The target is a bacterial bleomycin resistance protein.

Target sequence: MERVVPVLQIDDYQQACDFYVKGLGFSIEFEHRHEPGFPVFLGIRKGDLYFHLSEHGKGHVGTEVYVFVDDIQAWYERCQANGIATETPPEPKPWGNTDMPLKDPFRNLLRFSQTGTHEGQNTPNKDA

Starting binder sequence: SENYMAMSLEELLAALRRAVAEGDDKAEELVYSAIMLLYGKNTPFSPAVEEELERVRQRIKARIAAR

In silico complex, binder last:
């Protein structure tokens, strides 16, 4: 099965674990260091969601990804319960999805989105 | 900004040499680790490059041990 795996840059192993594993409920599928104490490369999973996290960069500006989920309210409640501040609560969007942007500690933006929560609207930008 | 995972081996070796020359210990560690992750077990480096990488590895290990 073909798939896409985003690689998110991180700056600190423990902060990444606190956010993704403890906070968001991901599990570490693999953890690689060349030797103890060296920079880390991680595979993390939660259900169908799978990311690589890599310490192998400097001065990065972050990556934005859409994260399609089945129950955005449940994700929001987990964030609230674990003290993770989302940029907004889940908000309906004109195209029929409900979105919740979430920044990790490393400037990455996870845009959680539940599709089809309401009927979409015509947007500007159709041919006049 | 630098994404070492997106570099070729030639670019990584150049970046490593710059980090060493500049005394940029953090860059040295990040670049060395990227080289070893992407190429290390399956790449036949020349003897000169192997020796260079081993010197870098030993410097990194000494710094980690001193932390």
């Amino acid at each position: 099965m073909e798939r896409v795996v985003p690689v998110l840059q991180i700056d600190d192993y423990q902060q990444a674990c606190d956010f993704y594993v403890k906070g968001l409920g991901f599990s570490i599928e693999f953890e690689h260091r060349h030797e103890p104490g060296f920079p880390v490369f991680l595979g993390i999973r939660k259900g169908d969601l799978y990311f690589h996290l890599s310490e192998h960069g400097k001065g990065h500006v972050g990556t934005e990804v859409y994260v399609f989920v089945d129950d955005i309210q449940a994700w929001y409640e987990r964030c609230q319960a674990n003290g993770i501040a989302t940029e907004t609560p889940p908000e309906p969007k004109p195209w029929g999805n409900t979105d919740m942007p979430l920044k990790d500690p490393f400037r990455n933006l996870l845009r959680f989105s539940q599709t089809g929560t309401h009927e979409g609207q015509n947007t500007p930008n159709k041919d006049a | 900004s630098e994404n070492y995972m997106a570099m070729s081996l030639e670019e990584l070796l150049a970046a490593l040499r710059r980090a060493v020359a500049e005394g940029d210990d953090k860059a040295e560690e990040l670049v060395y680790s990227a080289i070893m992750l992407l190429y290390g077990k399956n790449t036949p480096f020349s003897p000169a490059v192997e020796e260079e990488l081993e010197r870098v590895r030993q410097r990194i290990k000494a710094r980690i041990a001193a932390r």

All structures here are models, and every verdict on whether binding rises, falls or holds steady comes from computation rather than measurement.

The first step combines Y4K, in the binder's N-terminal loop, with L30F, in helix 2. Computed binding goes down sharply. In the parent sequence, Tyr4 lies against target His56, Gly57 and Lys58 and makes a backbone-to-backbone hydrogen bond with His56, while Leu30 rests on target Pro39 and Lys58. The variant has no reliably modelled binding mode. A positive charge beside Lys58 or extra bulk at position 30 could be responsible, and the parent sequence is retained.

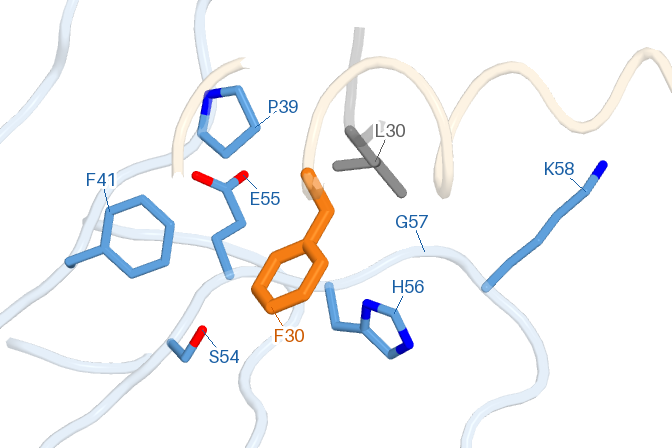
L30F is shown near target Pro39, His56 and Lys58, with the old side chain in gray, the new one in orange and target residues in blue. Only one of the repeated predictions is pictured each time, with dashes for its possible hydrogen bonds; the description keeps to bonds found in a majority of the models.

A34L in helix 2 and R57Y in helix 3 are together expected to reduce affinity. Ala34 touches target His56, whereas the larger leucine meets Phe41 instead. Arg57 forms a salt bridge with target Glu35, which tyrosine trades for a neutral hydrogen bond and packing against Glu35 and Phe38. The hydrogen bonds from binder Tyr4 to target His56 and from binder Tyr32 to target His34 also disappear, suggesting a wider disturbance. Neither mutation is kept.

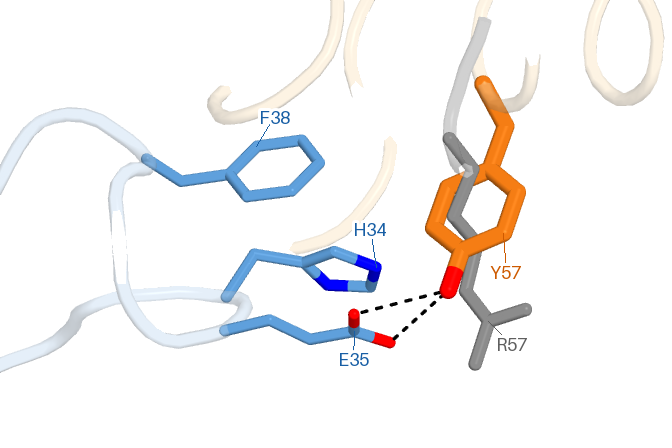
R57Y is shown with target His34, Glu35 and Phe38.

With E29D in helix 2 and I60V in helix 3, computed binding goes down. Each side chain becomes one carbon shorter. Position 29 only grazes target Pro39 in either form, and valine still meets target Phe38, though it has less nonpolar surface to offer. Binder Ser1 gains contact with target His60, but Tyr32 loses its hydrogen bond to target His34. That loss may contribute, and both mutations are dropped.

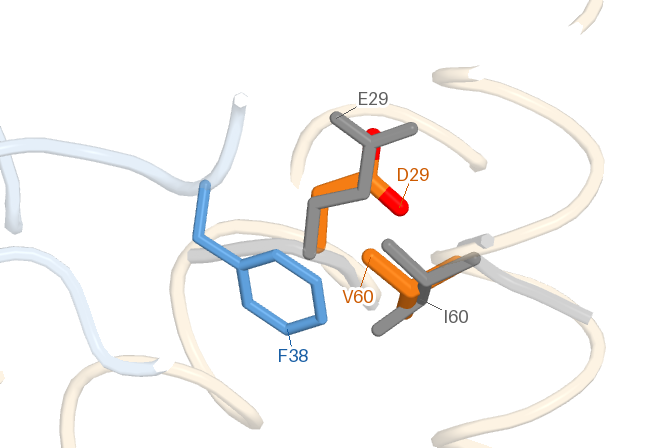
I60V, made together with E29D, is shown beside target Phe38.

The next step pairs S33D in helix 2 with K61R in helix 3, and is expected to reduce affinity greatly. Ser33 sits against target Pro39 and hydrogen-bonds to His56. Aspartate keeps both interactions and adds packing on Phe38 and His56. Arginine, like Lys61, forms a salt bridge with target Glu35 and leans on Phe38. Since nothing is lost, the contacts do not explain the result. Partly burying the aspartate's charge is one possible cost, but this pair alone cannot establish that. The parent sequence stays.

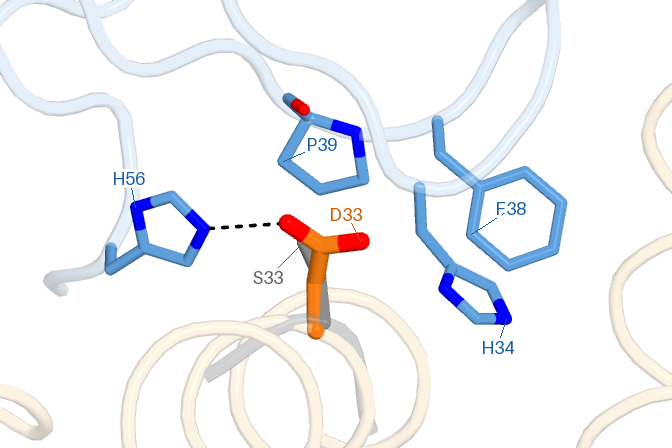
S33D is shown among target His34, Phe38, Pro39 and His56.

E2P, in the N-terminal loop, is expected to reduce affinity. Proline preserves the backbone hydrogen bond between position 2 and target Lys58 and adds packing on that residue, while binder Ser1 gains a hydrogen bond to the backbone of target Gly59. These gains leave the drop unexplained, although proline does restrict the loop and remove a negative charge near a lysine. Glu2 remains.

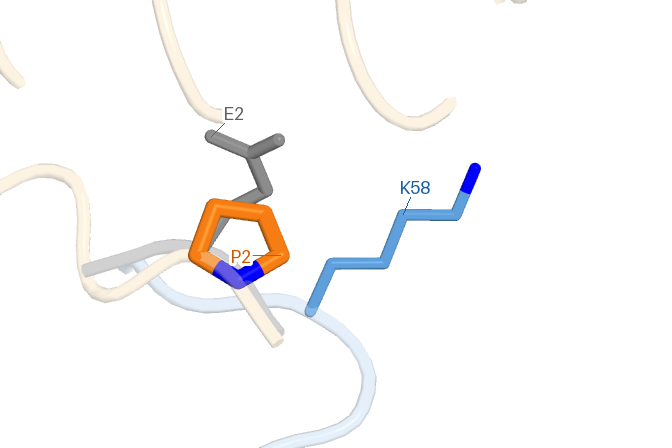
E2P is shown next to target Lys58.

Y4L together with Y32R brings a large fall in computed binding. Leucine keeps position 4 hydrophobic but lacks the flat ring that lies along target His56 to Lys58. In helix 2, arginine replaces a tyrosine that hydrogen-bonds to target His34 and packs against His34 and Phe38. Two aromatic contacts change at once and no dependable complex emerges, so their effects cannot be separated. Both tyrosines stay.

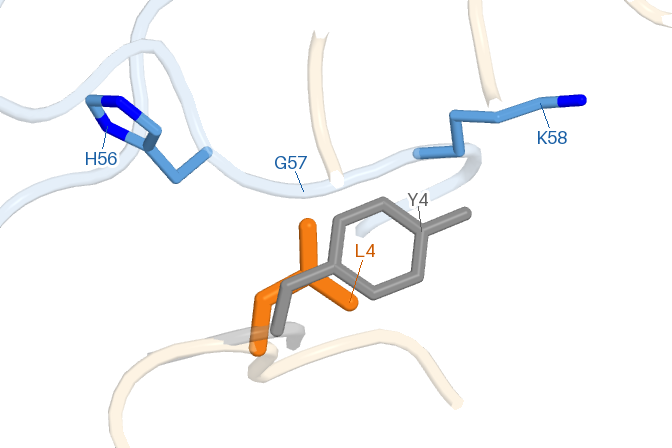
Y4L is shown with target His56, Gly57 and Lys58, with the variant overlaid on the parent's pose.

Y4Q on its own is expected to reduce affinity severely. The variant cannot be placed on the target with confidence, so a change at position 4 alone is enough to unsettle the model. Glutamine has the same backbone groups for bonding to target His56, which suggests that the tyrosine side chain helps hold that backbone in position. The mutation is discarded.

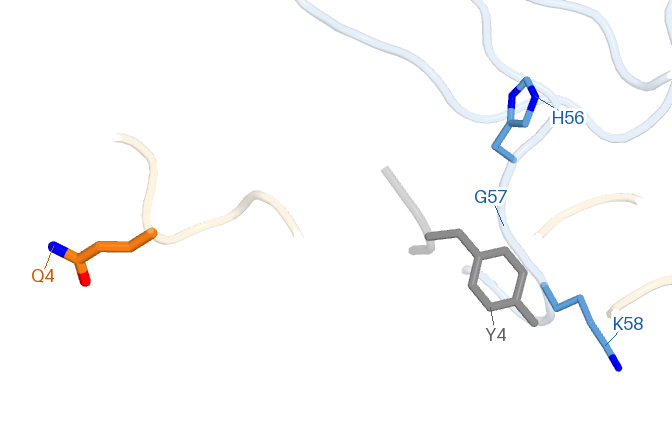
Y4Q is shown near target His56, Gly57 and Lys58, with the variant superimposed on the parent's pose.

Under Y4T, computed binding also goes far down, again without a trustworthy binding mode. Threonine has a hydroxyl group, as tyrosine does, but carries it on a short, branched side chain. It probably cannot cover the stretch from target His56 to Lys58 as the ring does. The parent sequence keeps Tyr4.

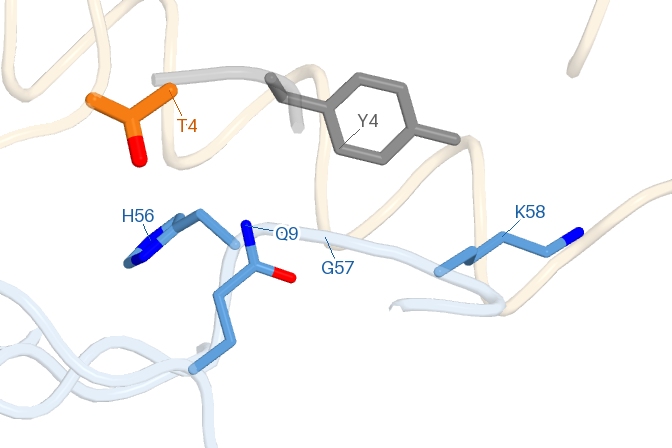
Y4T is shown with target Gln9, His56, Gly57 and Lys58, using the parent's pose for the variant.

A34T is expected to reduce affinity. Threonine touches target His56 just as alanine does, so the contacts give no clear cause. Both threonine here and leucine earlier are larger than alanine, which hints at limited room, and threonine is also less comfortable in a helix. Ala34 is retained.

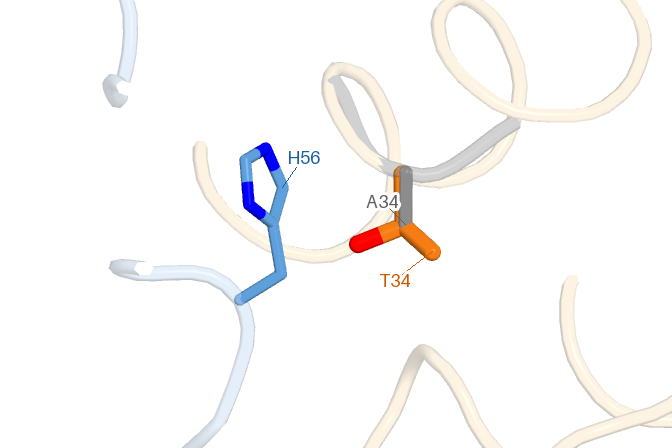
A34T is shown beside target His56.

When Y4N is combined with I64Y in helix 3, computed binding goes down steeply. Ile64 packs against target Gly37 and Phe38, and the model gives no reliable placement from which to judge a tyrosine there. Given the results for glutamine and threonine, the small, polar asparagine at position 4 could account for the whole loss. Little is learned about position 64, and neither mutation is carried forward.

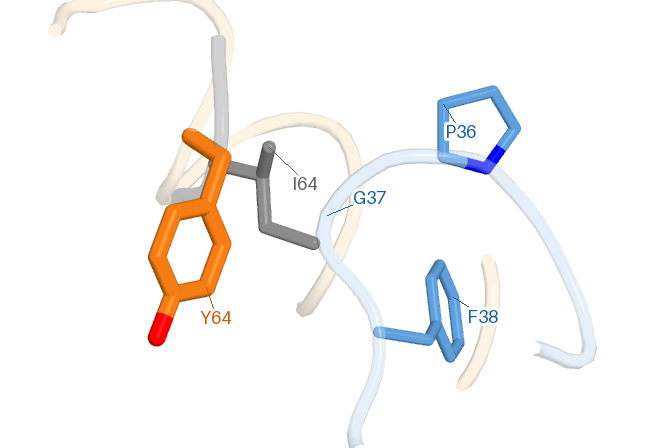
I64Y is shown near target Pro36, Gly37 and Phe38, with the variant laid over the parent's pose.

N3L, in the N-terminal loop, is expected to reduce affinity. Asn3 both touches target Gln9 and hydrogen-bonds to it. Leucine is similar in size and keeps the packing, but its side chain cannot make the bond. A new contact between binder Ser1 and target His60 does not make up the difference, so Gln9 appears to prefer a polar partner. Asn3 stays.

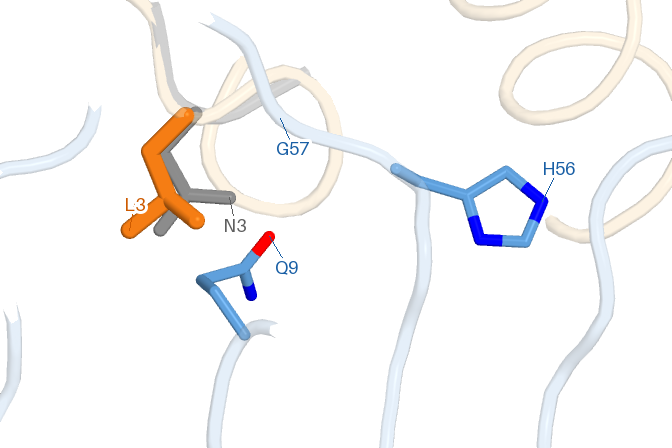
N3L is shown with target Gln9, His56 and Gly57.

The following step joins M5L, in the N-terminal loop, with K61R, and is expected to enhance affinity. Leu5 packs against target Phe41 and His56 as methionine does, and Arg61 retains the salt bridge to target Glu35 and the contact with Phe38. With the partners unchanged, any explanation is tentative: leucine is less flexible than methionine, and arginine offers a broad, flat charged group. Neither can be credited alone, but both enter the parent sequence. Because K61R is tolerated here, S33D becomes the likelier cause of the earlier loss.

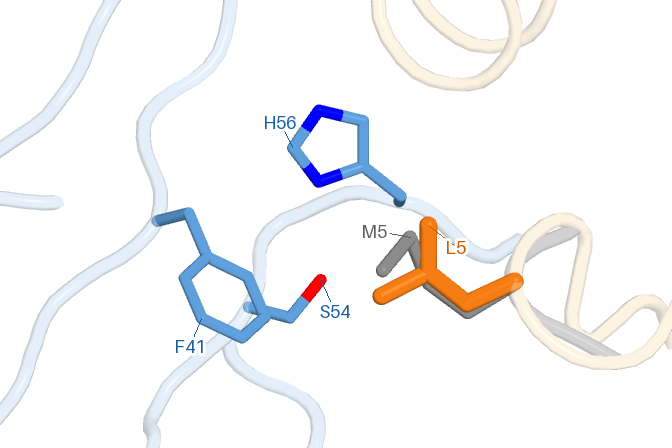
M5L is shown with target Phe41, Ser54 and His56.

On this new parent sequence, L37K in helix 2 makes computed binding go down. Leu37 rests against target Phe41, and lysine still reaches that ring with its side chain. It also brings a charge to a nonpolar contact, which is probably a poorer match than leucine's compact hydrocarbon. Leu37 is kept.

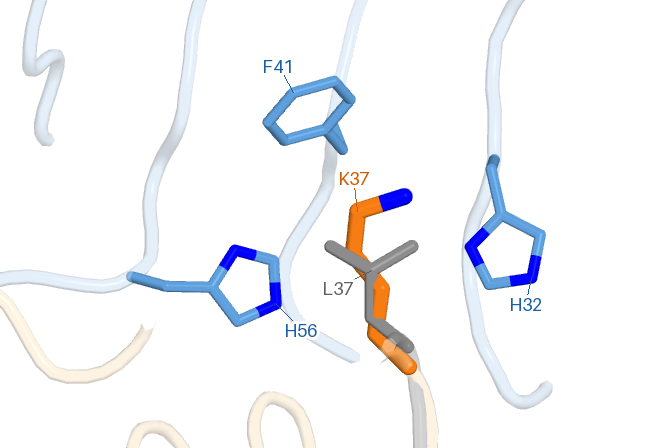
L37K is shown with target His32, Phe41 and His56.

At the same position, L37Y is expected to reduce affinity substantially. Tyrosine keeps the contact with target Phe41 and adds one with His32, so touching more of the target is no guarantee of a better prediction. Lysine and tyrosine are both longer than leucine and both end in a polar group, and either feature may suit this spot poorly. The parent sequence is unchanged.

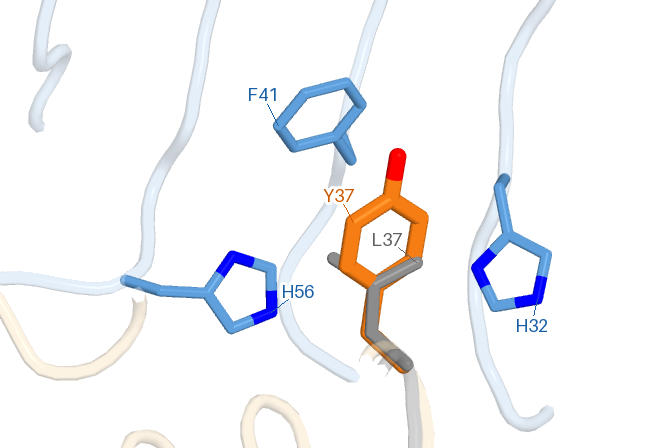
L37Y is shown among target His32, Phe41 and His56.

S33M sends computed binding far down. Methionine still meets target Pro39 but cannot replace the serine's hydrogen bond to His56. Helix 2 picks up contacts, including a salt bridge from binder Lys26 to target Glu55. Meanwhile, the N-terminal loop loses its backbone hydrogen bonds to target His56 and Lys58 and its contact with Gly59. The larger side chain seems to shift the binder at the loop's expense. Together with the aspartate result, this points to a need for a small, neutral, polar residue, and Ser33 remains.

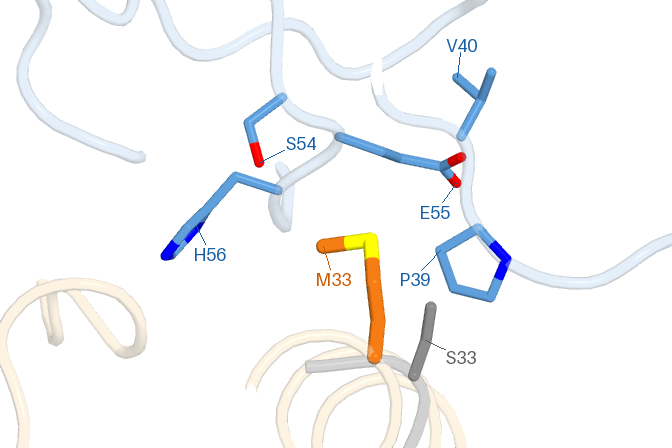
S33M is shown with target Pro39, Ser54, Glu55 and His56.

Y4W combined with D24E, in the loop before helix 2, is expected to reduce affinity by a wide margin. Tryptophan, unlike the other replacements at position 4, preserves the backbone hydrogen bond to target His56 and the packing along His56 to Lys58. Asp24 forms a salt bridge with target Lys58, whereas the longer glutamate makes no consistent contact despite having the same charge. The lost bridge is a plausible cause, though the bulkier ring may also carry a cost. Both mutations are set aside.

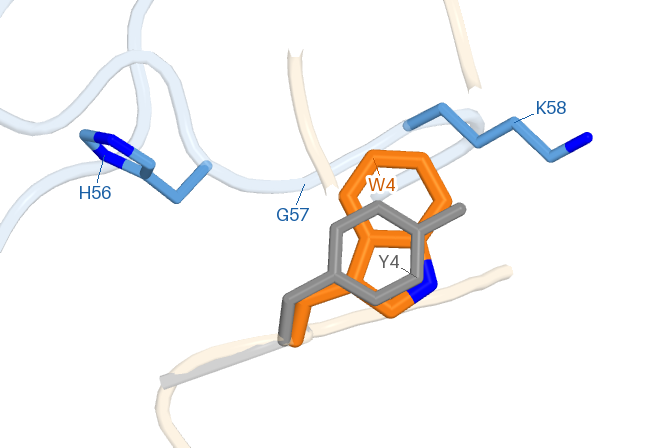
Y4W is shown beside target His56, Gly57 and Lys58.

With L30G, computed binding goes up. In the current parent sequence Leu30 packs on target Pro39, while glycine only brushes Pro39, Glu55 and His56. The gains appear elsewhere: binder Glu29 settles against target Pro39, Lys26 hydrogen-bonds to the backbone of target Asp11, and Ser1 reaches target His60. Removing the side chain may let helix 2 sit closer, an idea consistent with the poor result for the pair containing the bulky L30F. Gly30 joins the parent sequence.

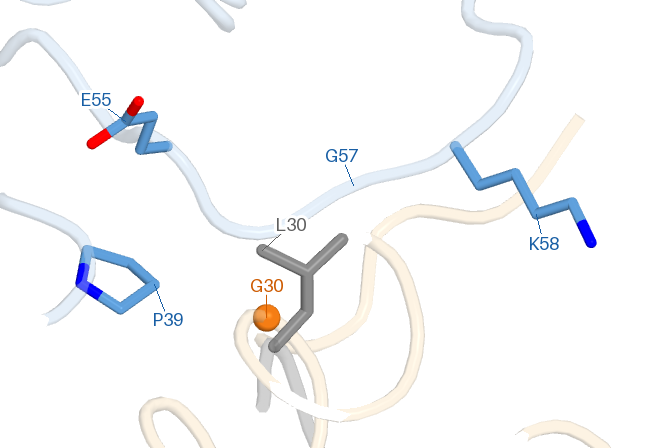
L30G is shown with target Pro39, Glu55, Gly57 and Lys58.

S1R, at the binder's N-terminus, is expected to reduce affinity. Arginine keeps the serine's contacts with target Gly59 and His60 and extends to Val61, so the contacts do not account for the decline. A long, flexible, positive side chain may simply be unfavorable near target Lys58. Ser1 is retained.

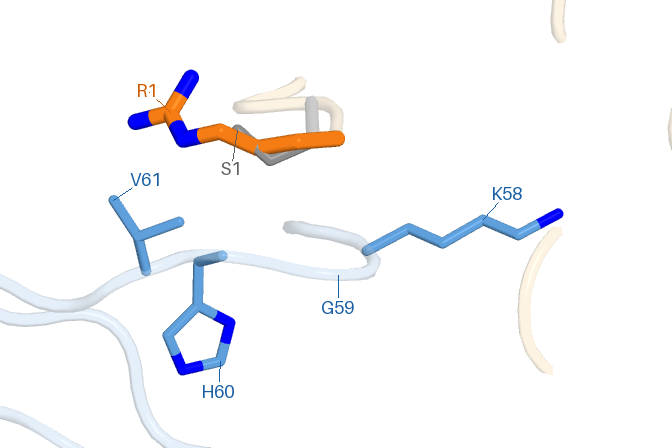
S1R is shown with target Lys58, Gly59, His60 and Val61.

The best design overall carries M5L, L30G and K61R. Its computed binding is far better than that of the starting binder, and its interface is modelled with confidence.

Final binder sequence: SENYLAMSLEELLAALRRAVAEGDDKAEEGVYSAIMLLYGKNTPFSPAVEEELERVRQRIRARIAAR

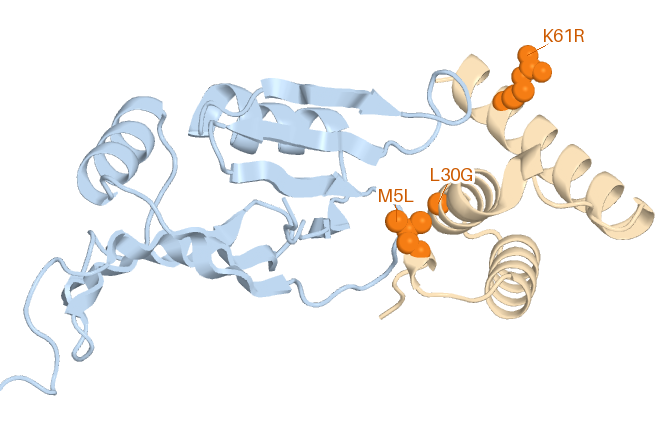
The whole final complex is shown with the target in pale blue, the binder in pale orange and the side chains that differ from the start as orange spheres.

The predictions favor a binder whose N-terminal loop lies along target His56 to His60, secured by backbone hydrogen bonds from positions 2 and 4. Tyrosine at position 4 is the clearest requirement, since every nonaromatic replacement comes with the loss of a dependable binding mode. Around it, the models prefer serine at 1, glutamate over proline at 2, asparagine at 3 to bond with target Gln9, and leucine at 5 against Phe41 and His56. Aspartate at 24 supplies the salt bridge to target Lys58.

Where helix 2 passes target Pro39 and His56, the predictions favor small side chains: glycine at 30, a hydrogen-bonding serine at 33 and alanine at 34. Leucine at 37 suits target Phe41. The target loop from His34 to Phe38 is met by Tyr32 and Met36, by nonpolar isoleucines at 60 and 64, and by arginines at 57 and 61 that pair with Glu35, although none of these positions is tested alone. The models disfavor bulk at 30, 33 and 34, charge at 33, long side chains with polar ends at 37, and mutations that add contacts while giving up established hydrogen bonds or salt bridges.